The target is an ASCH domain-containing protein from Alphaproteobacteria.

Target sequence: MPAPRDALEHFAFGDSPATADALLALVLQGKKTATCWAASQGLKGSAPNARYVVLDGAGAPRAVIESTELVQRRFDEVPADFAAEEGEGDLSRAHWAAVHEDCFTREGTFAPDMALWCERFRLVEIIGEGADQ

Starting antibody Fv: VH: QVQLQESGPGLVKPSETLSLTCTVSGFSVSSYFWHWVRQAPGKGLEWLGVIYKGGNKGYNTPFTSRLTISVDTSKNQFSLKLSSVTAADTAVYYCARSGDSYIDHWGQGTLVTVSS VL: EIVLTQSPDFQSVTPKEKVTITCRASQSVGTWLHWYQQKPDQSPKLLIKHATILQSGIPSRFSGSGSGTDFTLTINSLEAEDAATYYCQQYYGQPLTFGQGTKLEIK

Here is the predicted structure of the unmutated complex.
């Protein structure tokens, strides 16, 4: 049964092929159910109930996710639950903050009070497993 | 209406494992975050840990070697196991729910006494 | 670990008086500070979420204020049913922590 995946927005997590692969793996394991980005970059086509194709580090489609919540929050106002839902490291806010400060500094957007789009999502479909053939 | 109900033995011998189950009604256990909190007699509230809807777990530091929190989605339940208990583990144990970074529902609590 | 210190530990109060309970965090928790009421032999009940937002069904005599490290729960015109222990709780960083509690008794 064909899926209209080509009509969906496509993206990869993070800012490198290695990060894209690592964060995708967390999504496929059910450990990552949230993501955030600098609000200065705009909504990037995100909206509640919208679906997206997640790419691996090589640009191949691997998952479909569906947005379940999208809110704007200051970096210094991200709470423990959201940090844990990003699924990284020891799941602590302290770890989340260190990783994201580093990322936003490389992008040139970091400030402790910067606005973020904070998005929760669910995994809808896994692509490229043997069952998809 | 959301209801949370703790169940399990009220008396546990020292060195054994304390085991409790929280039965959730009114909402799917898959849709929220589930906590265990305890309160020793005459004392304050102590957070033990959480299981997130993706299966990730967070435990309070003193309990990381003794505590296991798990979910059974088919029974709409989550559970607590605390191994190697002592009298210091005597408390009322509460299960609780969060979803927006505040706990909004609590079980009734169940007293567990650790005694020979 | 983020330590929450409440003041006072205990207060005996007369009905109709204004009561103020403070909570100080050992580091900033932003606005991720919540207040719970626990009556004798009962489960805790959410009063104030996110520092200032009154939970649905809670009387308007309760209010919360503050951000960062200093927070206040206020009960305007105390009623007899407000005799309870009050806890602040932070949800900013794991481990989640509670204040030690403030017990209010009615004279």
């Amino acid at each position: 049964m064909p899926a209209p995946r080509d009509a969906l927005e496509h993206f990869a997590f993070g800012d490198s092929p290695a990060t894209a692969d690592a964060l995708l793996a967390l999504v496929l394991q059910g450990k990552k159910t949230a993501t955030c980005w600098a609000a200065s970059q705009g909504l990037k086509g995100s909206a509640p109930n919208a679906r997206y194709v997640v790419l691996d580090g090589a640009g191949a489609p691997r998952a479909v996710i569906e947005s379940t919540e999208l809110v704007q929050r200051r970096f210094d106002e991200v709470p423990a639950d959201f940090a844990a839902e990003e699924g990284e490291g020891d799941l602590s806010r302290a770890h989340w903050a260190a990783v994201h400060e580093d990322c936003f500094t490389r992008e040139g957007t970091f400030a402790p009070d910067m606005a973020l789009w904070c998005e929760r999502f669910r995994l809808v479909e896994i692509i490229g497993e043997g069952a998809d053939q | 209406q959301v209801q949370l109900q703790e169940s399990g033995p009220g008396l546990v011998k020292p060195s054994e494992t304390l085991s409790l189950t929280c039965t959730v009604s009114g909402f799917s256990v898959s849709s929220y975050f589930w906590h265990w909190v305890r309160q020793a007699p005459g004392k304050g509230l102590e957070w033990l840990g959480v299981i997130y809807k993706g299966g990730n777990k967070g435990y309070n530091t003193p309990f990381t070697s003794r505590l296991t929190i798990s979910v059974d989605t088919s029974k709409n339940q989550f559970s607590l196991k605390l191994s190697s208990v002592t009298a210091a583990d005597t408390a009322v144990y509460y299960c609780a729910r969060s979803g927006d970074s505040y706990i909004d529902h609590w079980g009734q609590g169940t007293l567990v006494t650790v005694s020979s | 670990e983020i330590v929450l210190t409440q003041s006072p530990d205990f207060q005996s109060v007369t009905p109709k008086e204004k009561v103020t309970i403070t909570c100080r965090a050992s580091q900033s928790v932003g606005t991720w500070l919540h207040w719970y009421q626990q009556k004798p032999d009962q489960s805790p009940k959410l009063l104030i979420k996110h520092a200032t937002i009154l939970q649905s069904g809670i009387p308007s005599r309760f209010s919360g204020s503050g951000s960062g490290t200093d927070f206040t729960l206020t009960i305007n015109s105390l009623e007899a049913e407000d005799a309870a222990t009050y806890y602040c709780q932070q949800y900013y960083g794991q481990p989640l922590t509670f204040g030690q509690g403030t017990k209010l008794e009615i004279k």

Every structure and outcome here reflects a computed picture of the interface, and none comes from an experiment.

The first mutant, heavy-chain N56I (numbered sequentially along each chain), is predicted to be severely damaging. Asn56, in CDR-H2, lies against the target's Lys31 and Leu91 and hydrogen-bonds to the Lys31 backbone. An isoleucine side chain cannot make that bond, but the mutant has no reliable placement on the target, so the cause is uncertain. Asn56 stays.

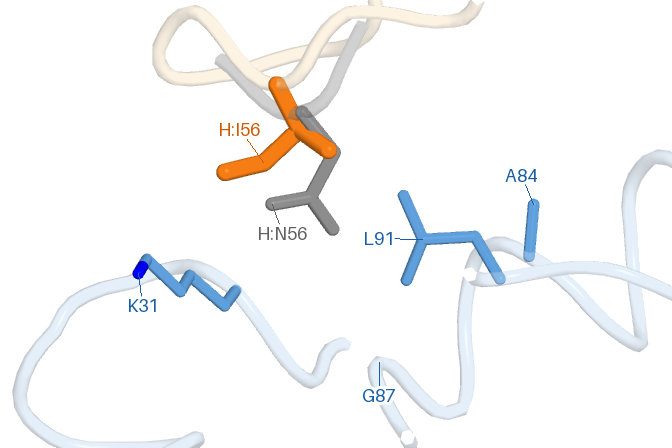
Heavy-chain N56I overlaid on the earlier design's pose, with the old side chain gray, the new one orange, and target Lys31, Ala84, Gly87 and Leu91 blue. In every panel, a dashed line is a polar contact in that particular model; the discussion ignores those that don't recur across predictions.

Heavy-chain G99L, in CDR-H3, is expected to help. Glycine and leucine both just graze the target's Asp81, so direct contact does not explain the gain. Elsewhere, light-chain Gln94 picks up a hydrogen bond to the backbone of target Arg93, while heavy-chain Ser101 loses one to Asp81. Replacing a flexible glycine may steady the loop. This mutant becomes the best design so far.

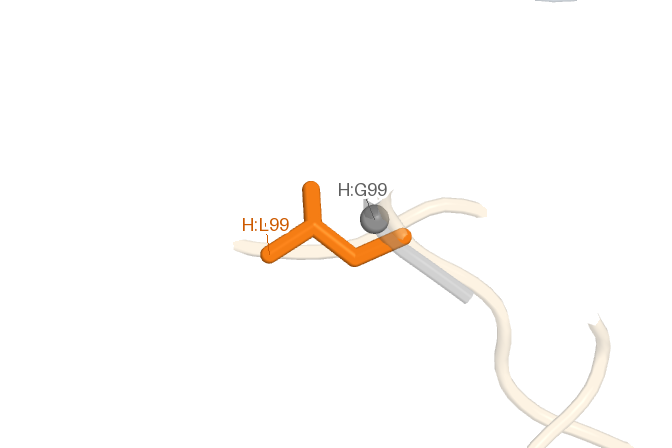
Heavy-chain G99L, with no target residue near enough to be drawn.

Adding heavy-chain F33H, in CDR-H1, is predicted to improve binding. Phe33 rests against two target acids, Asp81 and Glu85. Histidine keeps both contacts and adds a hydrogen bond to Glu85, which suggests that a ring with a donor suits this acidic patch better than a nonpolar one. Hydrogen bonds also appear from heavy-chain Ser98 to Asp81 and from the heavy-chain Leu99 backbone to target Arg120. His33 is carried forward with Leu99.

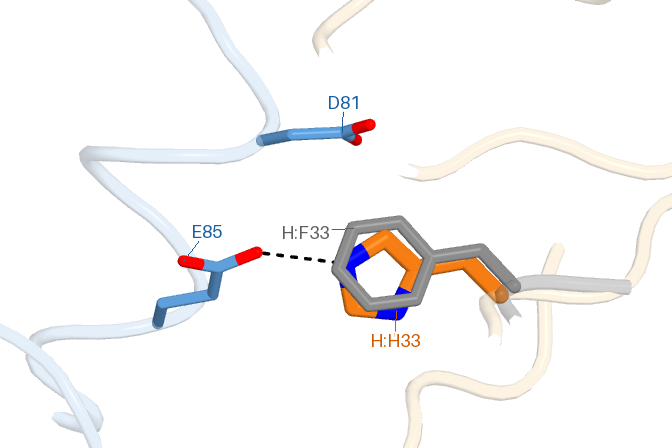
Heavy-chain F33H beside target Asp81 and Glu85.

For heavy-chain G54Y, the predicted effect is strongly negative. Gly54 sits in CDR-H2, just brushing the target's Gly30 and Lys31, and with tyrosine there the complex cannot be modelled with confidence. There may be no room for a large ring, or the turn may need backbone angles that glycine adopts most easily. The glycine is kept.

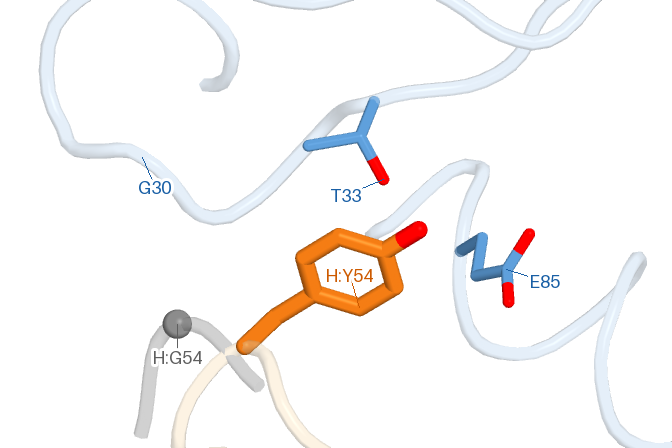
Heavy-chain G54Y with target Gly30, Thr33 and Glu85.

The heavy-chain Y52L mutant is predicted to bind more weakly. In the best design so far, this CDR-H2 tyrosine spans the target's Ala84 and Leu91, whereas leucine reaches only Ala84. CDR-H3 changes too: Ser101 regains its bond to target Asp81, but Ser98 loses its own, and Leu99 and Asp100 give up their polar links to target Arg120. A broad ring probably covers this surface better than a short, branched chain. The swap is dropped.

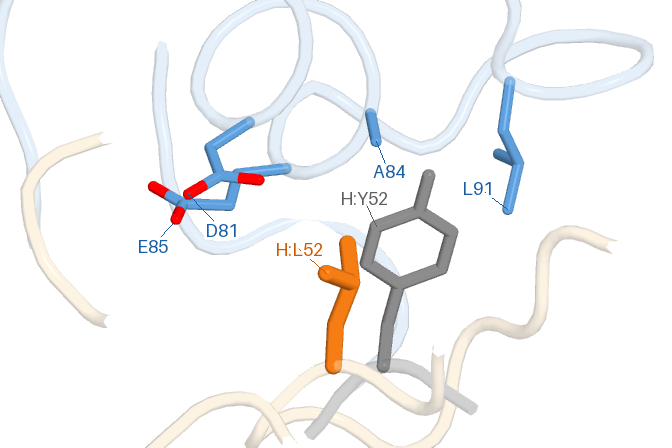
Heavy-chain Y52L among target Asp81, Ala84, Glu85 and Leu91.

Heavy-chain Y52P is expected to hurt badly. The ring that lay over target Ala84 and Leu91 is gone, and no dependable binding arrangement emerges. Proline also restricts the backbone and removes its amide hydrogen, so it may distort CDR-H2 as well as giving up surface. Tyrosine remains.

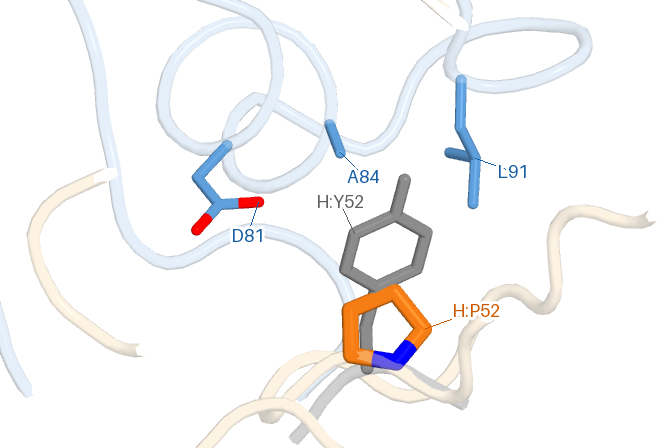
Heavy-chain Y52P superimposed on the earlier design's pose, near target Asp81, Ala84 and Leu91.

Heavy-chain Y52G is predicted to impair binding severely. Glycine leaves no side chain to meet target Ala84 and Leu91, and the antibody's position becomes too uncertain to read contacts from. Since leucine costs less, the likely lesson is that bulk matters here, although a looser backbone could contribute. The best design so far is unchanged.

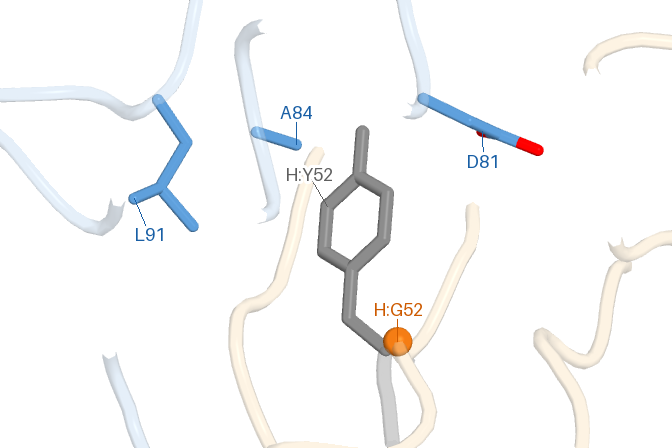
Heavy-chain Y52G laid over the earlier design's pose, with target Asp81, Ala84 and Leu91.

Heavy-chain N56I, now in the presence of Leu99 and His33, again has a strongly negative predicted effect. Here Asn56 touches target Lys31 and Leu91 without a modelled hydrogen bond, yet isoleucine still leaves the antibody without a convincing placement. The loss of one bond therefore seems an incomplete explanation, and isoleucine's branched, nonpolar shape may itself fit poorly. Asparagine is retained.

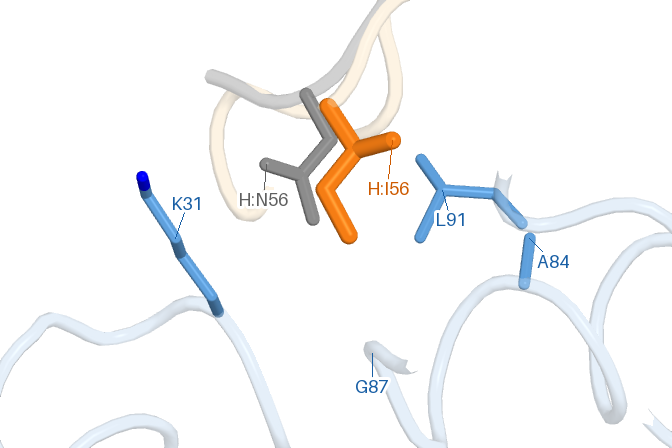
Heavy-chain N56I set onto the earlier design's pose, beside target Lys31, Ala84, Gly87 and Leu91.

With light-chain G93D, in CDR-L3, the antibody is predicted to bind more tightly. Glycine hardly reaches the target's Ala80 and Arg93. Aspartate leans on that arginine and hydrogen-bonds to the backbone of both Arg93 and Ala94. These target residues are helical, and a carboxylate is a good partner for exposed amides at the start of a helix, which plausibly explains the gain. On the heavy chain, some packing is rearranged or lost, while Asn56 gains a bond to the target's Ala84 backbone and Ser101 regains one to Asp81. Asp93 joins the best design so far.

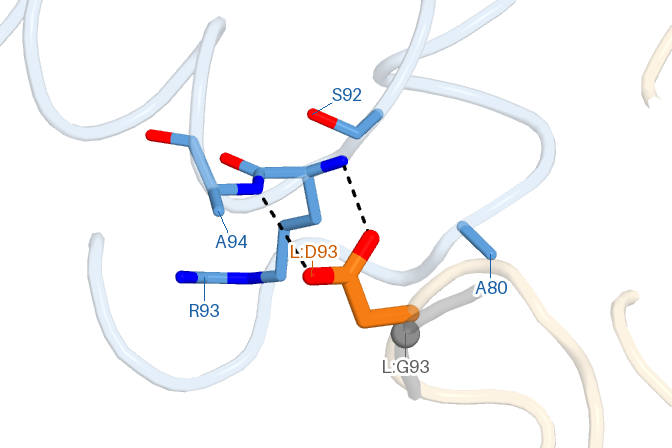
Light-chain G93D with target Ala80, Ser92, Arg93 and Ala94.

Heavy-chain N56K is expected to hurt. Asn56 now hydrogen-bonds to the target backbone at both Lys31 and Ala84, while touching Leu91. Lysine lies along Lys31 and Leu91 and bonds to the backbone of target Gly87 instead. That replacement apparently does not make up for a short amide bridging separate stretches of the target, and the swap is set aside.

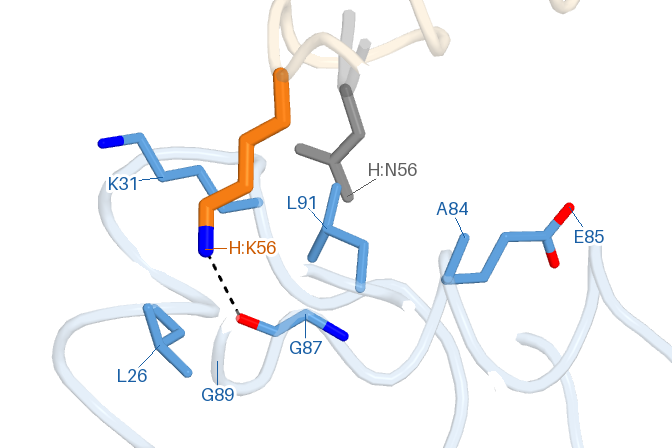
Heavy-chain N56K amid target residues including Lys31, Ala84, Gly87 and Leu91.

Made in the design that carries light-chain Asp93, heavy-chain N56I is predicted to be highly damaging. This time the contacts can be read: isoleucine sits against target Lys31 and Leu91 but makes neither of asparagine's backbone hydrogen bonds. Nonpolar contact alone seems inadequate here, consistent with the smaller penalty for lysine, which still finds a polar partner. Asn56 stays in place.

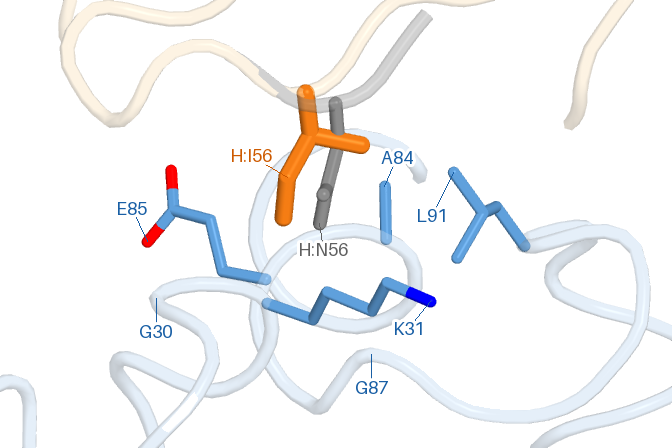
Heavy-chain N56I with nearby target residues, among them Lys31, Ala84 and Leu91.

Heavy-chain Y52F is predicted to be tolerated, with essentially no change. Tyr52 now rests on target Asp81 and Ala84, and phenylalanine does the same, while light-chain Gln94 adds a bond to the backbone of target Leu91. The ring appears to do the work, with the hydroxyl dispensable. As there is no clear advantage, the best design so far keeps tyrosine.

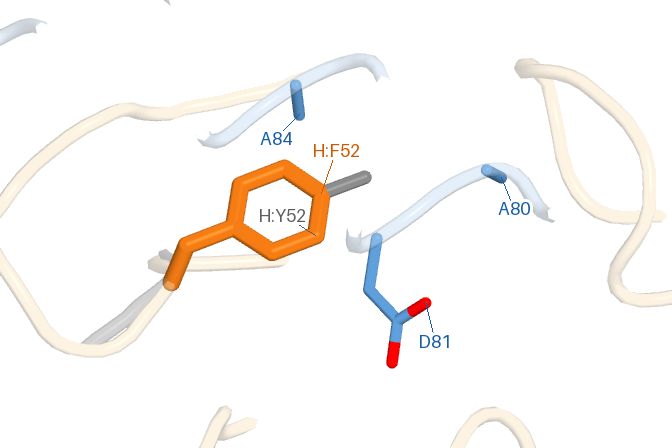
Heavy-chain Y52F next to target Ala80, Asp81 and Ala84.

The predicted effect of heavy-chain N56E is negative. Glutamate contacts target Lys31 and Leu91 and forms a salt bridge with the lysine, but the backbone bonds to Lys31 and Ala84 disappear. Both charges have now fallen short at this position, with the same shifts in neighbouring contacts. This suggests that asparagine's length and bonding geometry matter more than charge, and glutamate is not adopted.

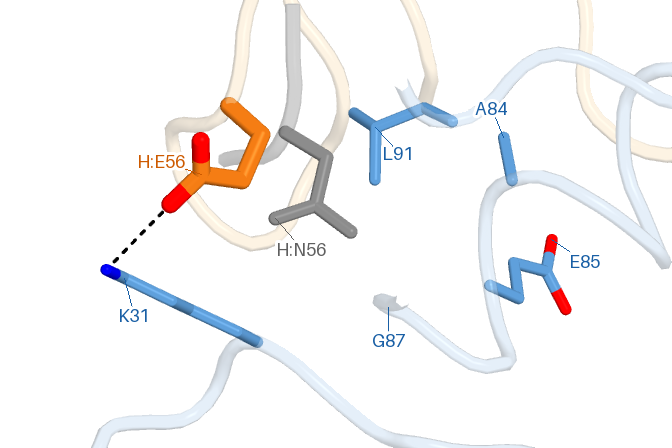
Heavy-chain N56E surrounded by target Lys31, Ala84, Glu85, Gly87 and Leu91.

Heavy-chain Y52M is predicted to impair binding. Methionine meets the same target residues as tyrosine, Asp81 and Ala84. Heavy-chain Ser101 changes how it holds Asp81, and heavy-chain Asp100 even gains a salt bridge to target Arg120, so the contacts offer no clear explanation. A flexible chain may simply pack less well than a rigid, flat ring, in line with the leucine and phenylalanine mutants. Tyr52 is kept.

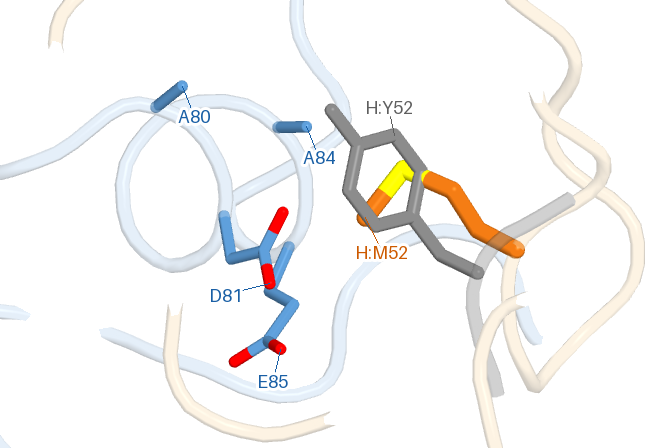
Heavy-chain Y52M alongside target Ala80, Asp81, Ala84 and Glu85.

Light-chain G30K, in CDR-L1, gives a mutant predicted to bind more weakly. Glycine only skims the target's Asp76 and Glu77, whereas lysine lies against both and forms a salt bridge with Asp76. However, it also brings its positive charge near target Arg74, and neighbouring light-chain Thr31 loses its hydrogen bonds and packing with Glu77. Those costs probably outweigh the new ion pair, and Gly30 remains.

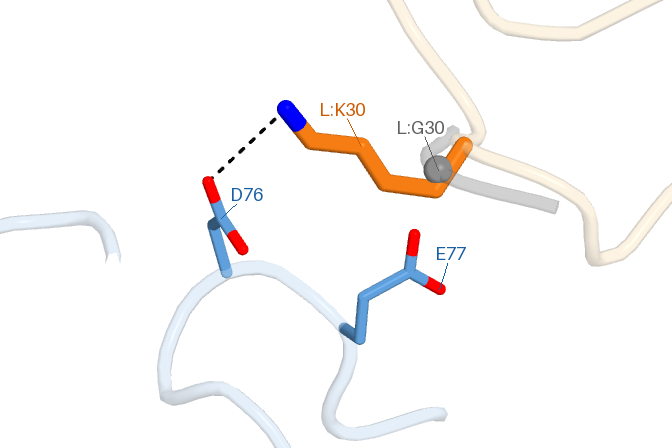
Light-chain G30K beside target Asp76 and Glu77.

Heavy-chain S101I is expected to hurt a great deal. This CDR-H3 serine touches target Pro79 and bonds to Asp81 through both its backbone and its hydroxyl. Isoleucine keeps only the Pro79 contact, and heavy-chain His33 also loses its hold on Asp81 and Glu85. Light-chain Tyr91 gains a bond to Asp81, but a bulky nonpolar group seems to disrupt the wider network around that acid. The swap is discarded.

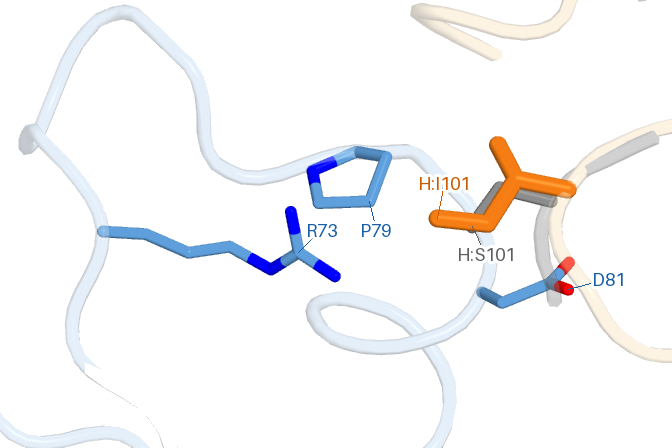
Heavy-chain S101I with target Arg73, Pro79 and Asp81.

Light-chain W32H has a roughly neutral predicted effect. Trp32, in CDR-L1, lies against target Arg73 and Pro79 and hydrogen-bonds to the backbone and side chain of Glu77. Histidine preserves those bonds and the Pro79 contact, trading packing against Arg73 for packing against Glu77, while heavy-chain Ser101 loses a bond to Asp81. A smaller ring with a donor nitrogen appears sufficient but no better, so tryptophan stays.

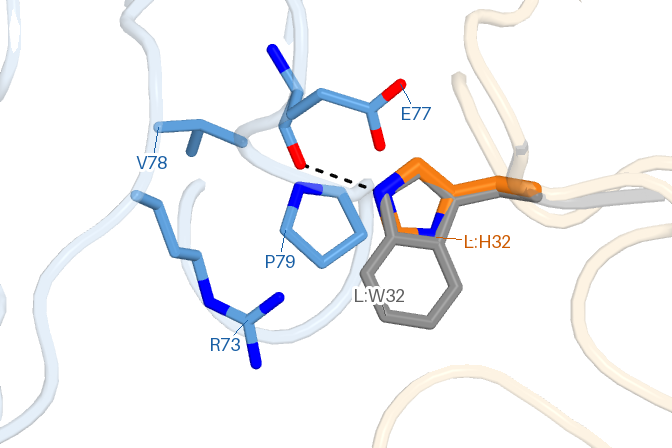
Light-chain W32H near target Arg73, Glu77, Val78 and Pro79.

The best design overall combines heavy-chain G99L and F33H with light-chain G93D. Its interface is modelled with confidence, and it is predicted to bind far better than the starting antibody.

Final sequence: VH: QVQLQESGPGLVKPSETLSLTCTVSGFSVSSYHWHWVRQAPGKGLEWLGVIYKGGNKGYNTPFTSRLTISVDTSKNQFSLKLSSVTAADTAVYYCARSLDSYIDHWGQGTLVTVSS VL: EIVLTQSPDFQSVTPKEKVTITCRASQSVGTWLHWYQQKPDQSPKLLIKHATILQSGIPSRFSGSGSGTDFTLTINSLEAEDAATYYCQQYYDQPLTFGQGTKLEIK

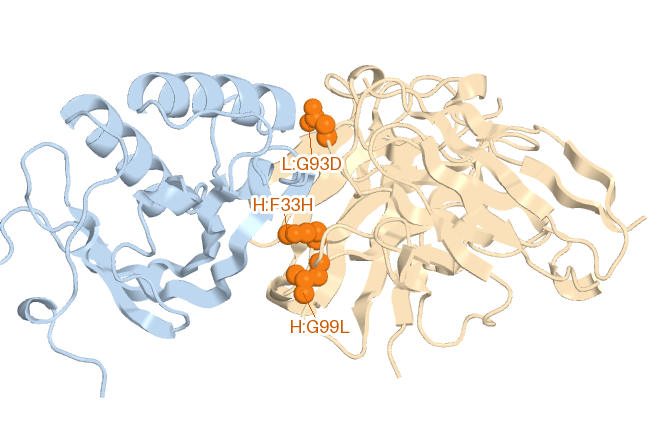
The whole final complex, with the target pale blue, the antibody pale orange, and the side chains that differ from the start as orange spheres.

The predictions favor a binder that meets the target's acidic stretch from Asp76 to Glu85, and the exposed backbone nearby, with well-placed hydrogen bonds. On the heavy chain, that means histidine at 33 for target Glu85, a small polar serine at 101 for Asp81, and asparagine at 56 for the backbone of Lys31 and Ala84. Heavy-chain position 52 does best with an aromatic ring over Asp81 and Ala84, either tyrosine or phenylalanine. Leucine is preferred to glycine at heavy-chain 99, perhaps through loop shape.

On the light chain, the predictions favor aspartate at 93 against the backbone of target Arg93 and Ala94, and a hydrogen-bonding ring at 32, tryptophan or histidine, that holds target Glu77 together with light-chain Thr31. Light-chain Tyr91 and Tyr92 complete the modelled interface around target Asp76, Ala80, Asp81 and Arg93, although no swap tests them.

The changes to avoid, on these predictions, are isoleucine at heavy-chain 56 or 101, long charged side chains at 56, tyrosine in place of heavy-chain Gly54, and loss of the ring at heavy-chain 52, above all to proline or glycine. A new salt bridge is not enough in itself: both glutamate at heavy-chain 56 and lysine at light-chain 30 gain one while existing hydrogen bonds are lost, and both are expected to weaken binding.